Biochemist: We start from a 65-residue minibinder against a bacterial flavodoxin-like domain-containing protein.

The target: MRILIAFYSRTGFTKKACLELAQKLGADTEEIVDTTSRKGAIGWLYAGRDAIRKISTTIGPLQKDPAAYDLVVLGTPVWAWTLTPAIRAYLEQNKGKIKQAAFLCTMGGSGDDGAFRGMEKLLGQKPLATLALKTKQVAGNQYAGEIDEFTAGIQRN

The starting design: MSKEEELIEFFKEVIRKMKNMNRDDLEDFVEQSEEKGPDILSSDLDEEVKKLYREVLRKARRKLR

How does the binder sit?

Structural biologist: Every structure and outcome here is computed rather than measured. Two of the binder's three helices meet the target. Helix 1 lies along the target's helical stretch from Leu45 to Arg53 and, with the following loop, reaches target Trp81. Helix 2 covers target Ala41 and Trp44 and hydrogen-bonds to the target loop at Gly109 and Ser110.

Biochemist: Tell me if the binder replacements Leu7→Ala/Lys19→Glu/Leu52→Ile compromise predicted binding.

Structural biologist: Of these, only Leu7 steadily touches the target, at Leu45, Tyr46 and Arg49. Predicted binding is severely compromised, and no reliable bound arrangement emerges. Alanine probably leaves that patch underfilled, though its effect isn't isolated.

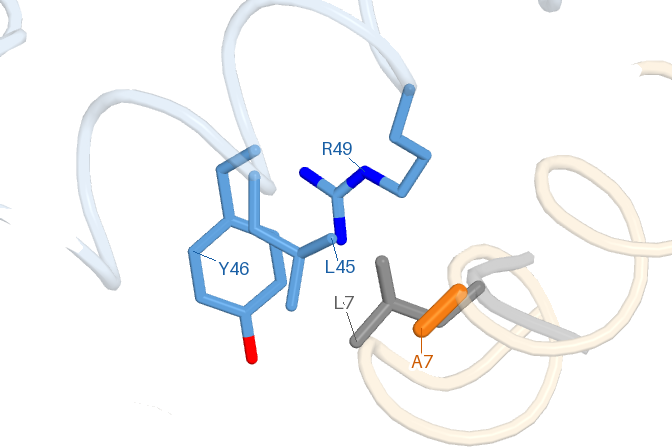
Leu7→Ala overlaid on the earlier pose, with the old side chain gray, the new one orange and target Leu45, Tyr46 and Arg49 blue. Throughout, dashed lines are the polar contacts of just the one model drawn; the text follows the consensus of the predictions, so the two can differ.

Biochemist: Describe the change in predicted affinity from Met21→Phe/Lys36→Asn.

Structural biologist: Met21 rests on target Trp81, and Lys36 on target Ala41 and Trp44. Predicted affinity falls. Both new residues keep those partners, while binder Lys17 leaves target Ile52 and salt bridges are both lost and gained. The contacts offer no clear cause.

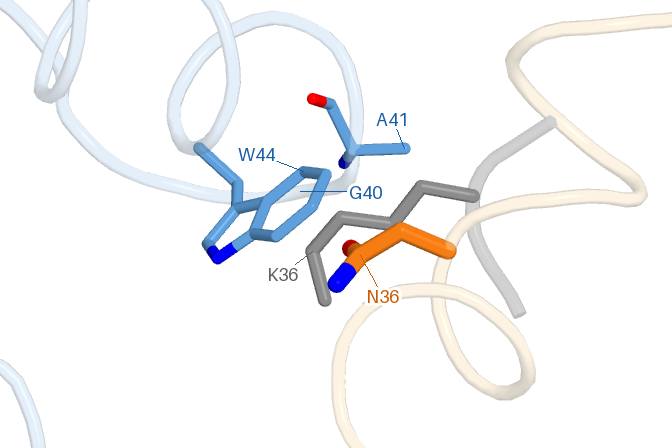
Lys36→Asn beside target Gly40, Ala41 and Trp44.

Biochemist: How does Leu7→Ala/Phe11→Leu/Lys17→Leu compare with the working design, still our starting sequence?

Structural biologist: Leu7 and Phe11 share target Leu45, while Lys17 reaches target Ile52 and Trp81. The variant is predicted to bind far more weakly and cannot be placed with confidence. Shrinking two neighbouring hydrophobic side chains may hollow out the binding face.

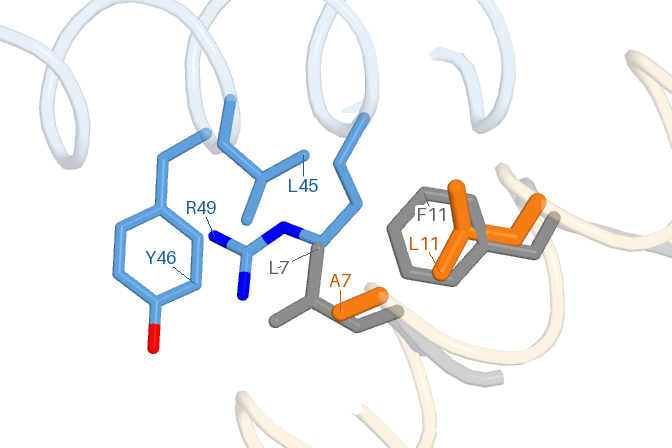
Leu7→Ala/Phe11→Leu overlaid on the earlier pose, with target Leu45, Tyr46 and Arg49.

Biochemist: Does Leu7→Tyr/Asp24→Ala compromise modelled binding?

Structural biologist: Leu7 occupies that same patch, and Asp24 has no consistent partner. Yes, modelled binding suffers greatly, with no dependable placement. Tyrosine may be too bulky or polar for the leucine's site, though losing Asp24 could contribute.

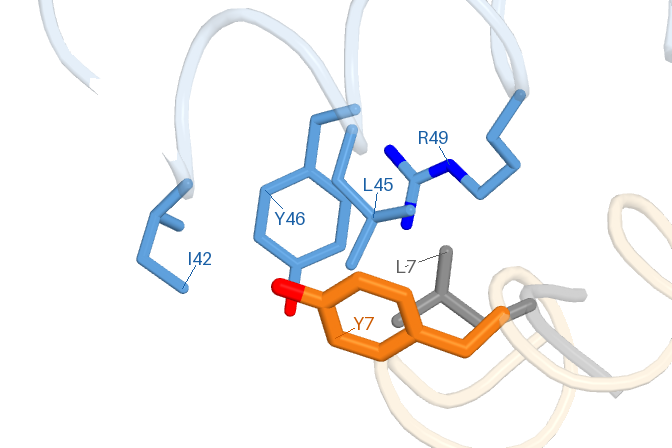
Leu7→Tyr overlaid on the earlier pose, with target Ile42, Leu45, Tyr46 and Arg49.

Biochemist: What happens to predicted affinity with Lys17→Arg/Lys36→Arg?

Structural biologist: Lys17 meets target Ile52 and Trp81; Lys36 meets target Ala41 and Trp44. Predicted affinity holds about steady, so neither replacement is kept. The arginines preserve those contacts, binder Val14 reaches Trp81, and binder Gln32 hydrogen-bonds to Trp44. Repulsion between the new Arg36 and target Arg10 may offset these gains.

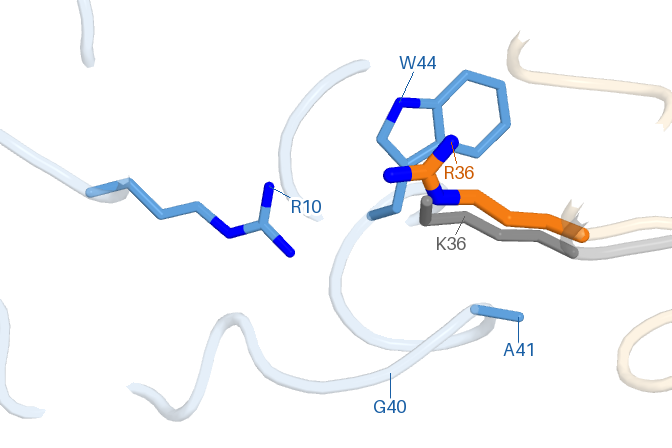
Lys36→Arg beside target Arg10, Gly40, Ala41 and Trp44.

Biochemist: How does Lys3→Ile/Glu6→Asn/Glu9→Ala compare with the working design?

Structural biologist: Lys3's backbone hydrogen-bonds to target Arg49. Glu6 lies against target Arg49 and Ile55 and forms a salt bridge with target Arg53, which Glu9 also touches. The variant is expected to bind more weakly. Ile3 only grazes the target, Ala9 keeps its contact, and Asn6 trades the bridge for a hydrogen bond. These arginines plausibly prefer acidic neighbours.

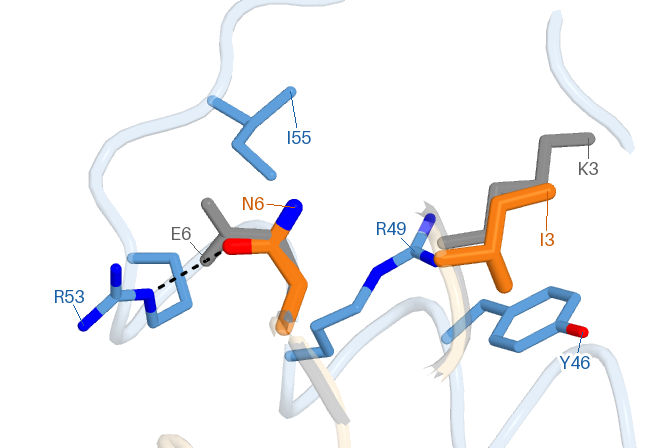
Lys3→Ile/Glu6→Asn beside target Tyr46, Arg49, Arg53 and Ile55.

Biochemist: Tell me if Phe10→Tyr/Lys36→Asn/Asp39→Glu compromises predicted binding.

Structural biologist: Phe10 covers target Gly48, Arg49 and Ile52; Lys36 touches target Trp44 and shares target Ala41 with Asp39. Predicted binding strengthens, and this becomes the working design. Those contacts persist, while binder Val14 meets target Trp81, binder Asn22 hydrogen-bonds to target Ser110, and binder Asp24 pairs with target Lys134. The binder may settle better overall, but no single replacement can take the credit.

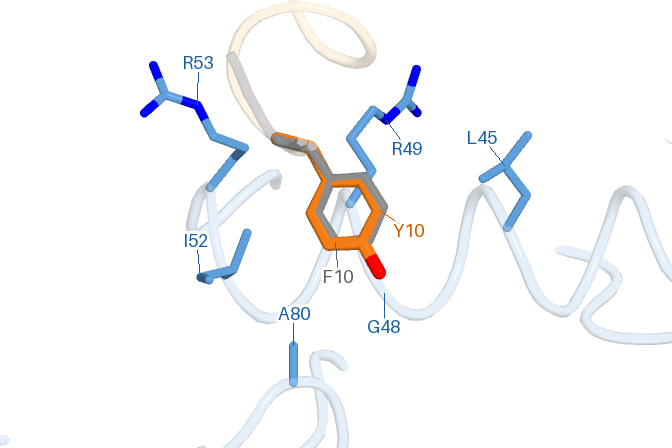
Phe10→Tyr among target Leu45, Gly48, Arg49, Ile52, Arg53 and Ala80.

Biochemist: Describe the change in predicted affinity from Glu13→Gln/Asp28→Glu/Glu39→Val.

Structural biologist: Glu13 touches target Ile52 and now forms a salt bridge with target Arg53; Asp28 meets target Gly108, and Glu39 target Ala41. Predicted affinity falls sharply. Val39 keeps its partner, but Gln13 loses the bridge, Glu28 scarcely reaches Gly108, and the recent contacts of binder Val14 and Asn22 disappear. These losses probably add up.

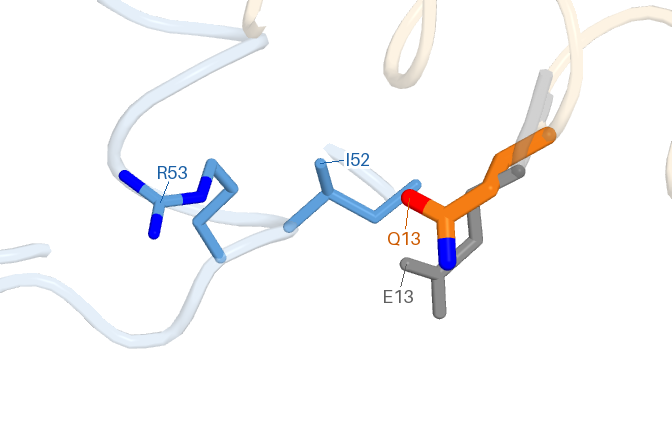
Glu13→Gln beside target Ile52 and Arg53.

Biochemist: How does Lys17→Arg/Met21→Phe compare with the working design?

Structural biologist: Both old residues touch target Trp81, and Lys17 also target Ile52. The variant is predicted to bind more tightly and is carried forward. Arg17 leaves Ile52, but both new side chains meet Trp81, whose ring can suit flat cationic and aromatic partners. Binder Glu6 also gains a salt bridge with target Arg49. Each replacement appears in an earlier variant that brings no gain, so context seems to matter.

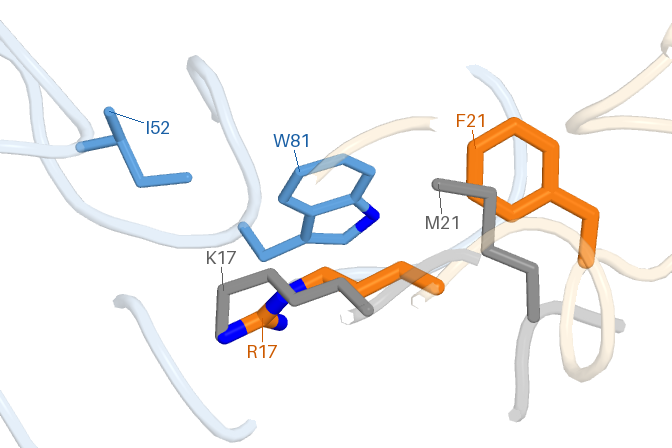
Lys17→Arg/Met21→Phe beside target Ile52 and Trp81.

Biochemist: Does Leu7→Lys/Glu13→Gln/Asn36→Ser compromise computed binding?

Structural biologist: Leu7 contacts target Leu45, Tyr46 and Arg49; Glu13, target Ile52; and Asn36, target Ala41 and Trp44. Yes, computed binding is badly compromised, leaving no trustworthy complex. A likely problem is lysine's positive charge in a largely hydrophobic patch beside Arg49.

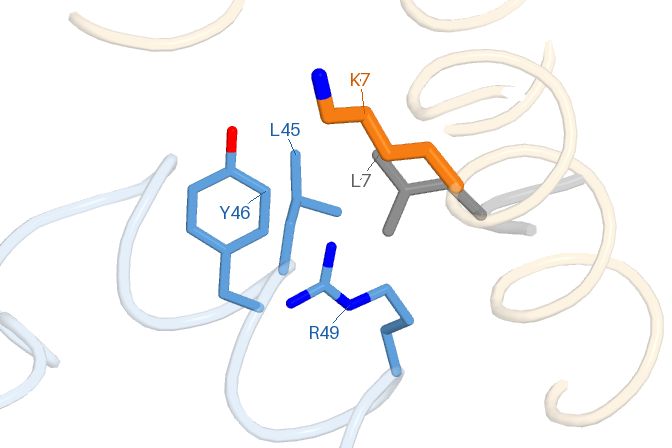
Leu7→Lys overlaid on the earlier pose, with target Leu45, Tyr46 and Arg49.

Biochemist: How does predicted affinity respond to Ser33→Gly/Tyr53→Phe/Val56→Ala?

Structural biologist: Ser33 brushes target Trp44; Tyr53 and Val56, on helix 3, have no lasting target contact. Predicted affinity rises, and all three replacements stay. Phe53 now rests against Trp44, Gly33 still only brushes it, and Ala56 remains off the interface. Trimming these side chains may let the two rings meet, though their effects can't be separated.

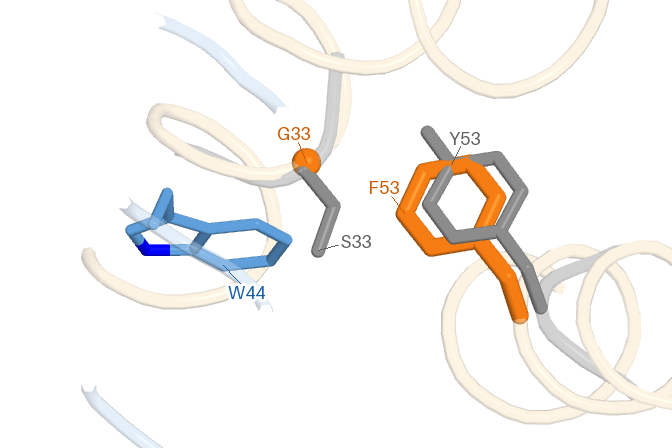
Ser33→Gly/Tyr53→Phe beside target Trp44.

Biochemist: Compare Gln32→Lys/Leu52→Ile with the working design.

Structural biologist: Gln32 lies against target Trp44 and hydrogen-bonds to it; Leu52 has no regular target partner. The variant is modelled to bind more tightly and becomes the working design. Lys32 keeps the packing without the hydrogen bond, and binder Ile52 gains no target contact, so the contacts don't explain the improvement.

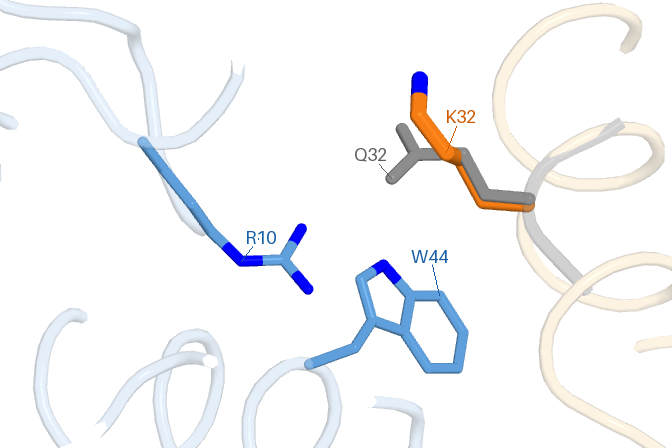
Gln32→Lys beside target Arg10 and Trp44.

Biochemist: Tell me if Lys3→Arg/Leu7→Phe/Leu45→Gly compromises predicted binding.

Structural biologist: Lys3 touches target Tyr46, Leu7 fills its usual patch, and the binder's own Leu45, in a loop, meets target Ile42. Yes, predicted binding is greatly compromised. Arg3 adds a hydrogen bond to Tyr46 and Phe7 keeps leucine's partners, but Gly45 loses Ile42. That loss, a looser loop or an awkward fit of the ring could be responsible.

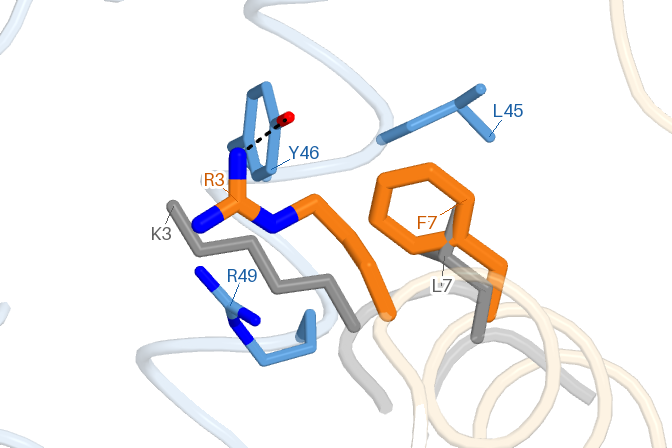
Lys3→Arg/Leu7→Phe beside target Leu45, Tyr46 and Arg49.

Biochemist: Describe the change in predicted affinity from Lys3→Phe/Tyr10→Phe.

Structural biologist: Lys3 leans on target Tyr46, and Tyr10 on target Gly48, Arg49 and Ile52. Predicted affinity drops steeply. Phe3 picks up Arg49 while Phe10 loses it; binder Leu7 leaves Tyr46, and binder Val14 leaves target Trp81. Either the added ring or the missing hydroxyl may shift helix 1.

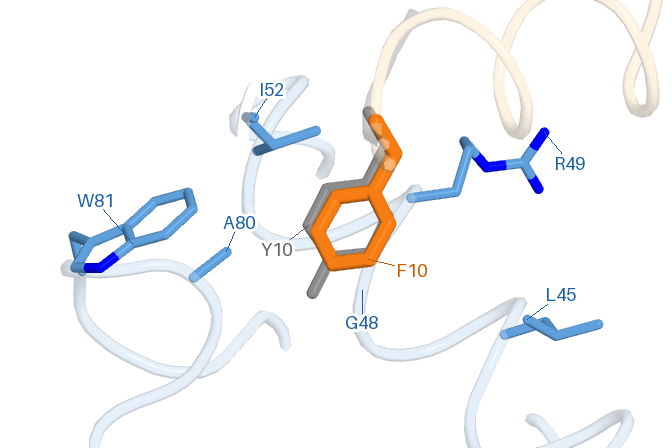
Tyr10→Phe among target Leu45, Gly48, Arg49, Ile52, Ala80 and Trp81.

Biochemist: How does Glu39→Leu/Ile40→Phe compare with the working design?

Structural biologist: Glu39 touches target Ala41 and hydrogen-bonds to its backbone; Ile40 nestles among target Ala41, Trp44 and Leu45. The variant is expected to bind much more weakly. Leu39 cannot make that hydrogen bond, Phe40 loses Ala41, and binder Leu45 leaves target Ile42. This corner probably needs a polar anchor, a compact hydrophobic residue, or both.

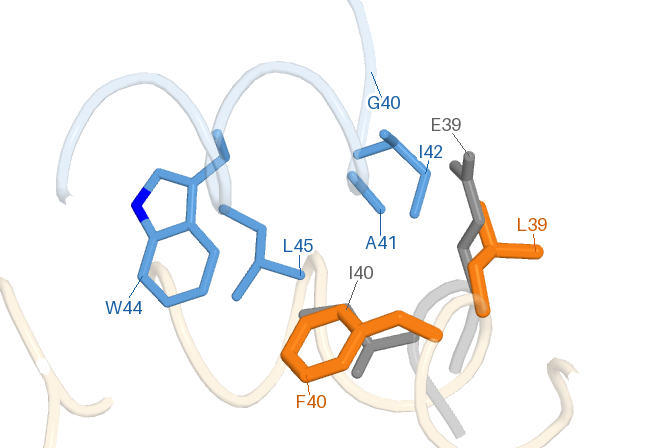
Glu39→Leu/Ile40→Phe beside target Gly40, Ala41, Ile42, Trp44 and Leu45.

Biochemist: Does Arg17→Lys/Asn36→Tyr/Glu39→Asp compromise modelled binding?

Structural biologist: Arg17 meets target Trp81, Asn36 meets target Ala41 and Trp44, and Glu39 holds Ala41's backbone. No, modelled binding is essentially unchanged, and the working design stands. Lys17 keeps Trp81, while the shorter Asp39 loses the hydrogen bond. Tyr36 may compensate by reaching target Gly40 and hydrogen-bonding to target Arg10.

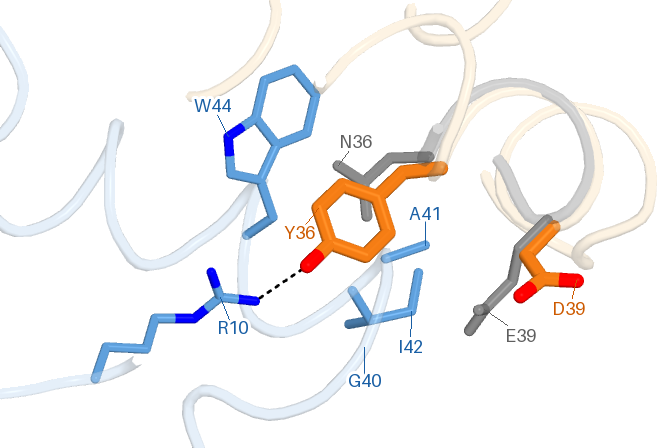
Asn36→Tyr/Glu39→Asp beside target Arg10, Gly40, Ala41, Ile42 and Trp44.

Biochemist: What happens to predicted affinity with Asn36→Met/Ile40→Glu/Leu45→Ile?

Structural biologist: Asn36 and Ile40 share target Ala41 and Trp44, Ile40 also reaches target Leu45, and binder Leu45 touches target Ile42. Predicted affinity falls a long way. Met36 and Ile45 maintain contact, but Glu40 merely skims target Gly40 and Ala41. Its charge probably suits the hydrophobic surface poorly.

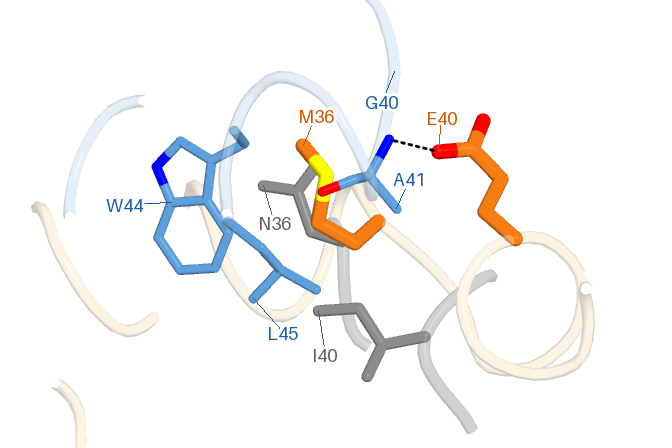
Asn36→Met/Ile40→Glu beside target Gly40, Ala41, Trp44 and Leu45.

Biochemist: Which design is best overall?

Structural biologist: The one carrying Phe10→Tyr/Lys17→Arg/Met21→Phe/Gln32→Lys/Ser33→Gly/Lys36→Asn/Asp39→Glu/Leu52→Ile/Tyr53→Phe/Val56→Ala. It is predicted to bind far better than the start, with a confidently modelled interface.

Its sequence: MSKEEELIEYFKEVIRRMKNFNRDDLEDFVEKGEENGPEILSSDLDEEVKKIFREALRKARRKLR

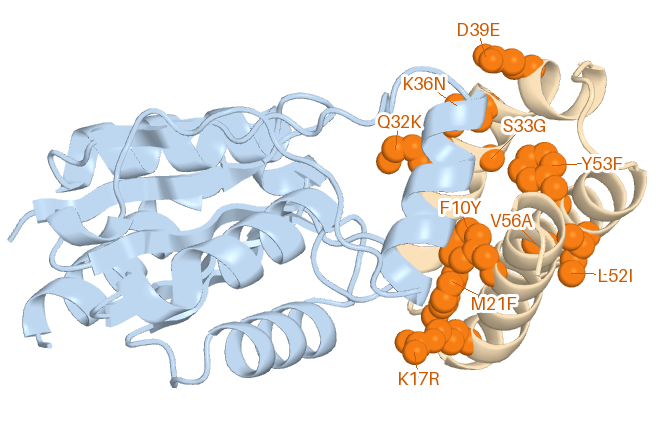
The final complex, with the target pale blue, the binder pale orange and side chains that differ from the start as orange spheres.

Biochemist: What does this target want from a binder?

Structural biologist: The predictions favor a hydrophobic centre with binder Leu7 against target Leu45, Tyr46 and Arg49, binder Ile40 against target Ala41, Trp44 and Leu45, and an aliphatic residue at binder position 45 for target Ile42. They also favor binder Tyr10 over target Gly48, Arg49 and Ile52, and cover for both target tryptophans: binder Phe29 and Phe53 for Trp44, and binder Val14, Arg17 and Phe21 for Trp81.

Around that centre they favor acidic binder residues: Glu6 for target Arg49 and Arg53, Asp24 and Glu27 for the target's Lys134 and Lys136 patch, Asp25 for target Ser110, and Glu39 for the backbone of target Ala41. Binder position 36 appears more tolerant.

They argue against replacing binder Leu7, putting charge or a ring at position 40, shrinking position 45 to glycine, or stripping the acids that face target Arg53. Since every variant combines replacements, each preference for a single position remains an inference.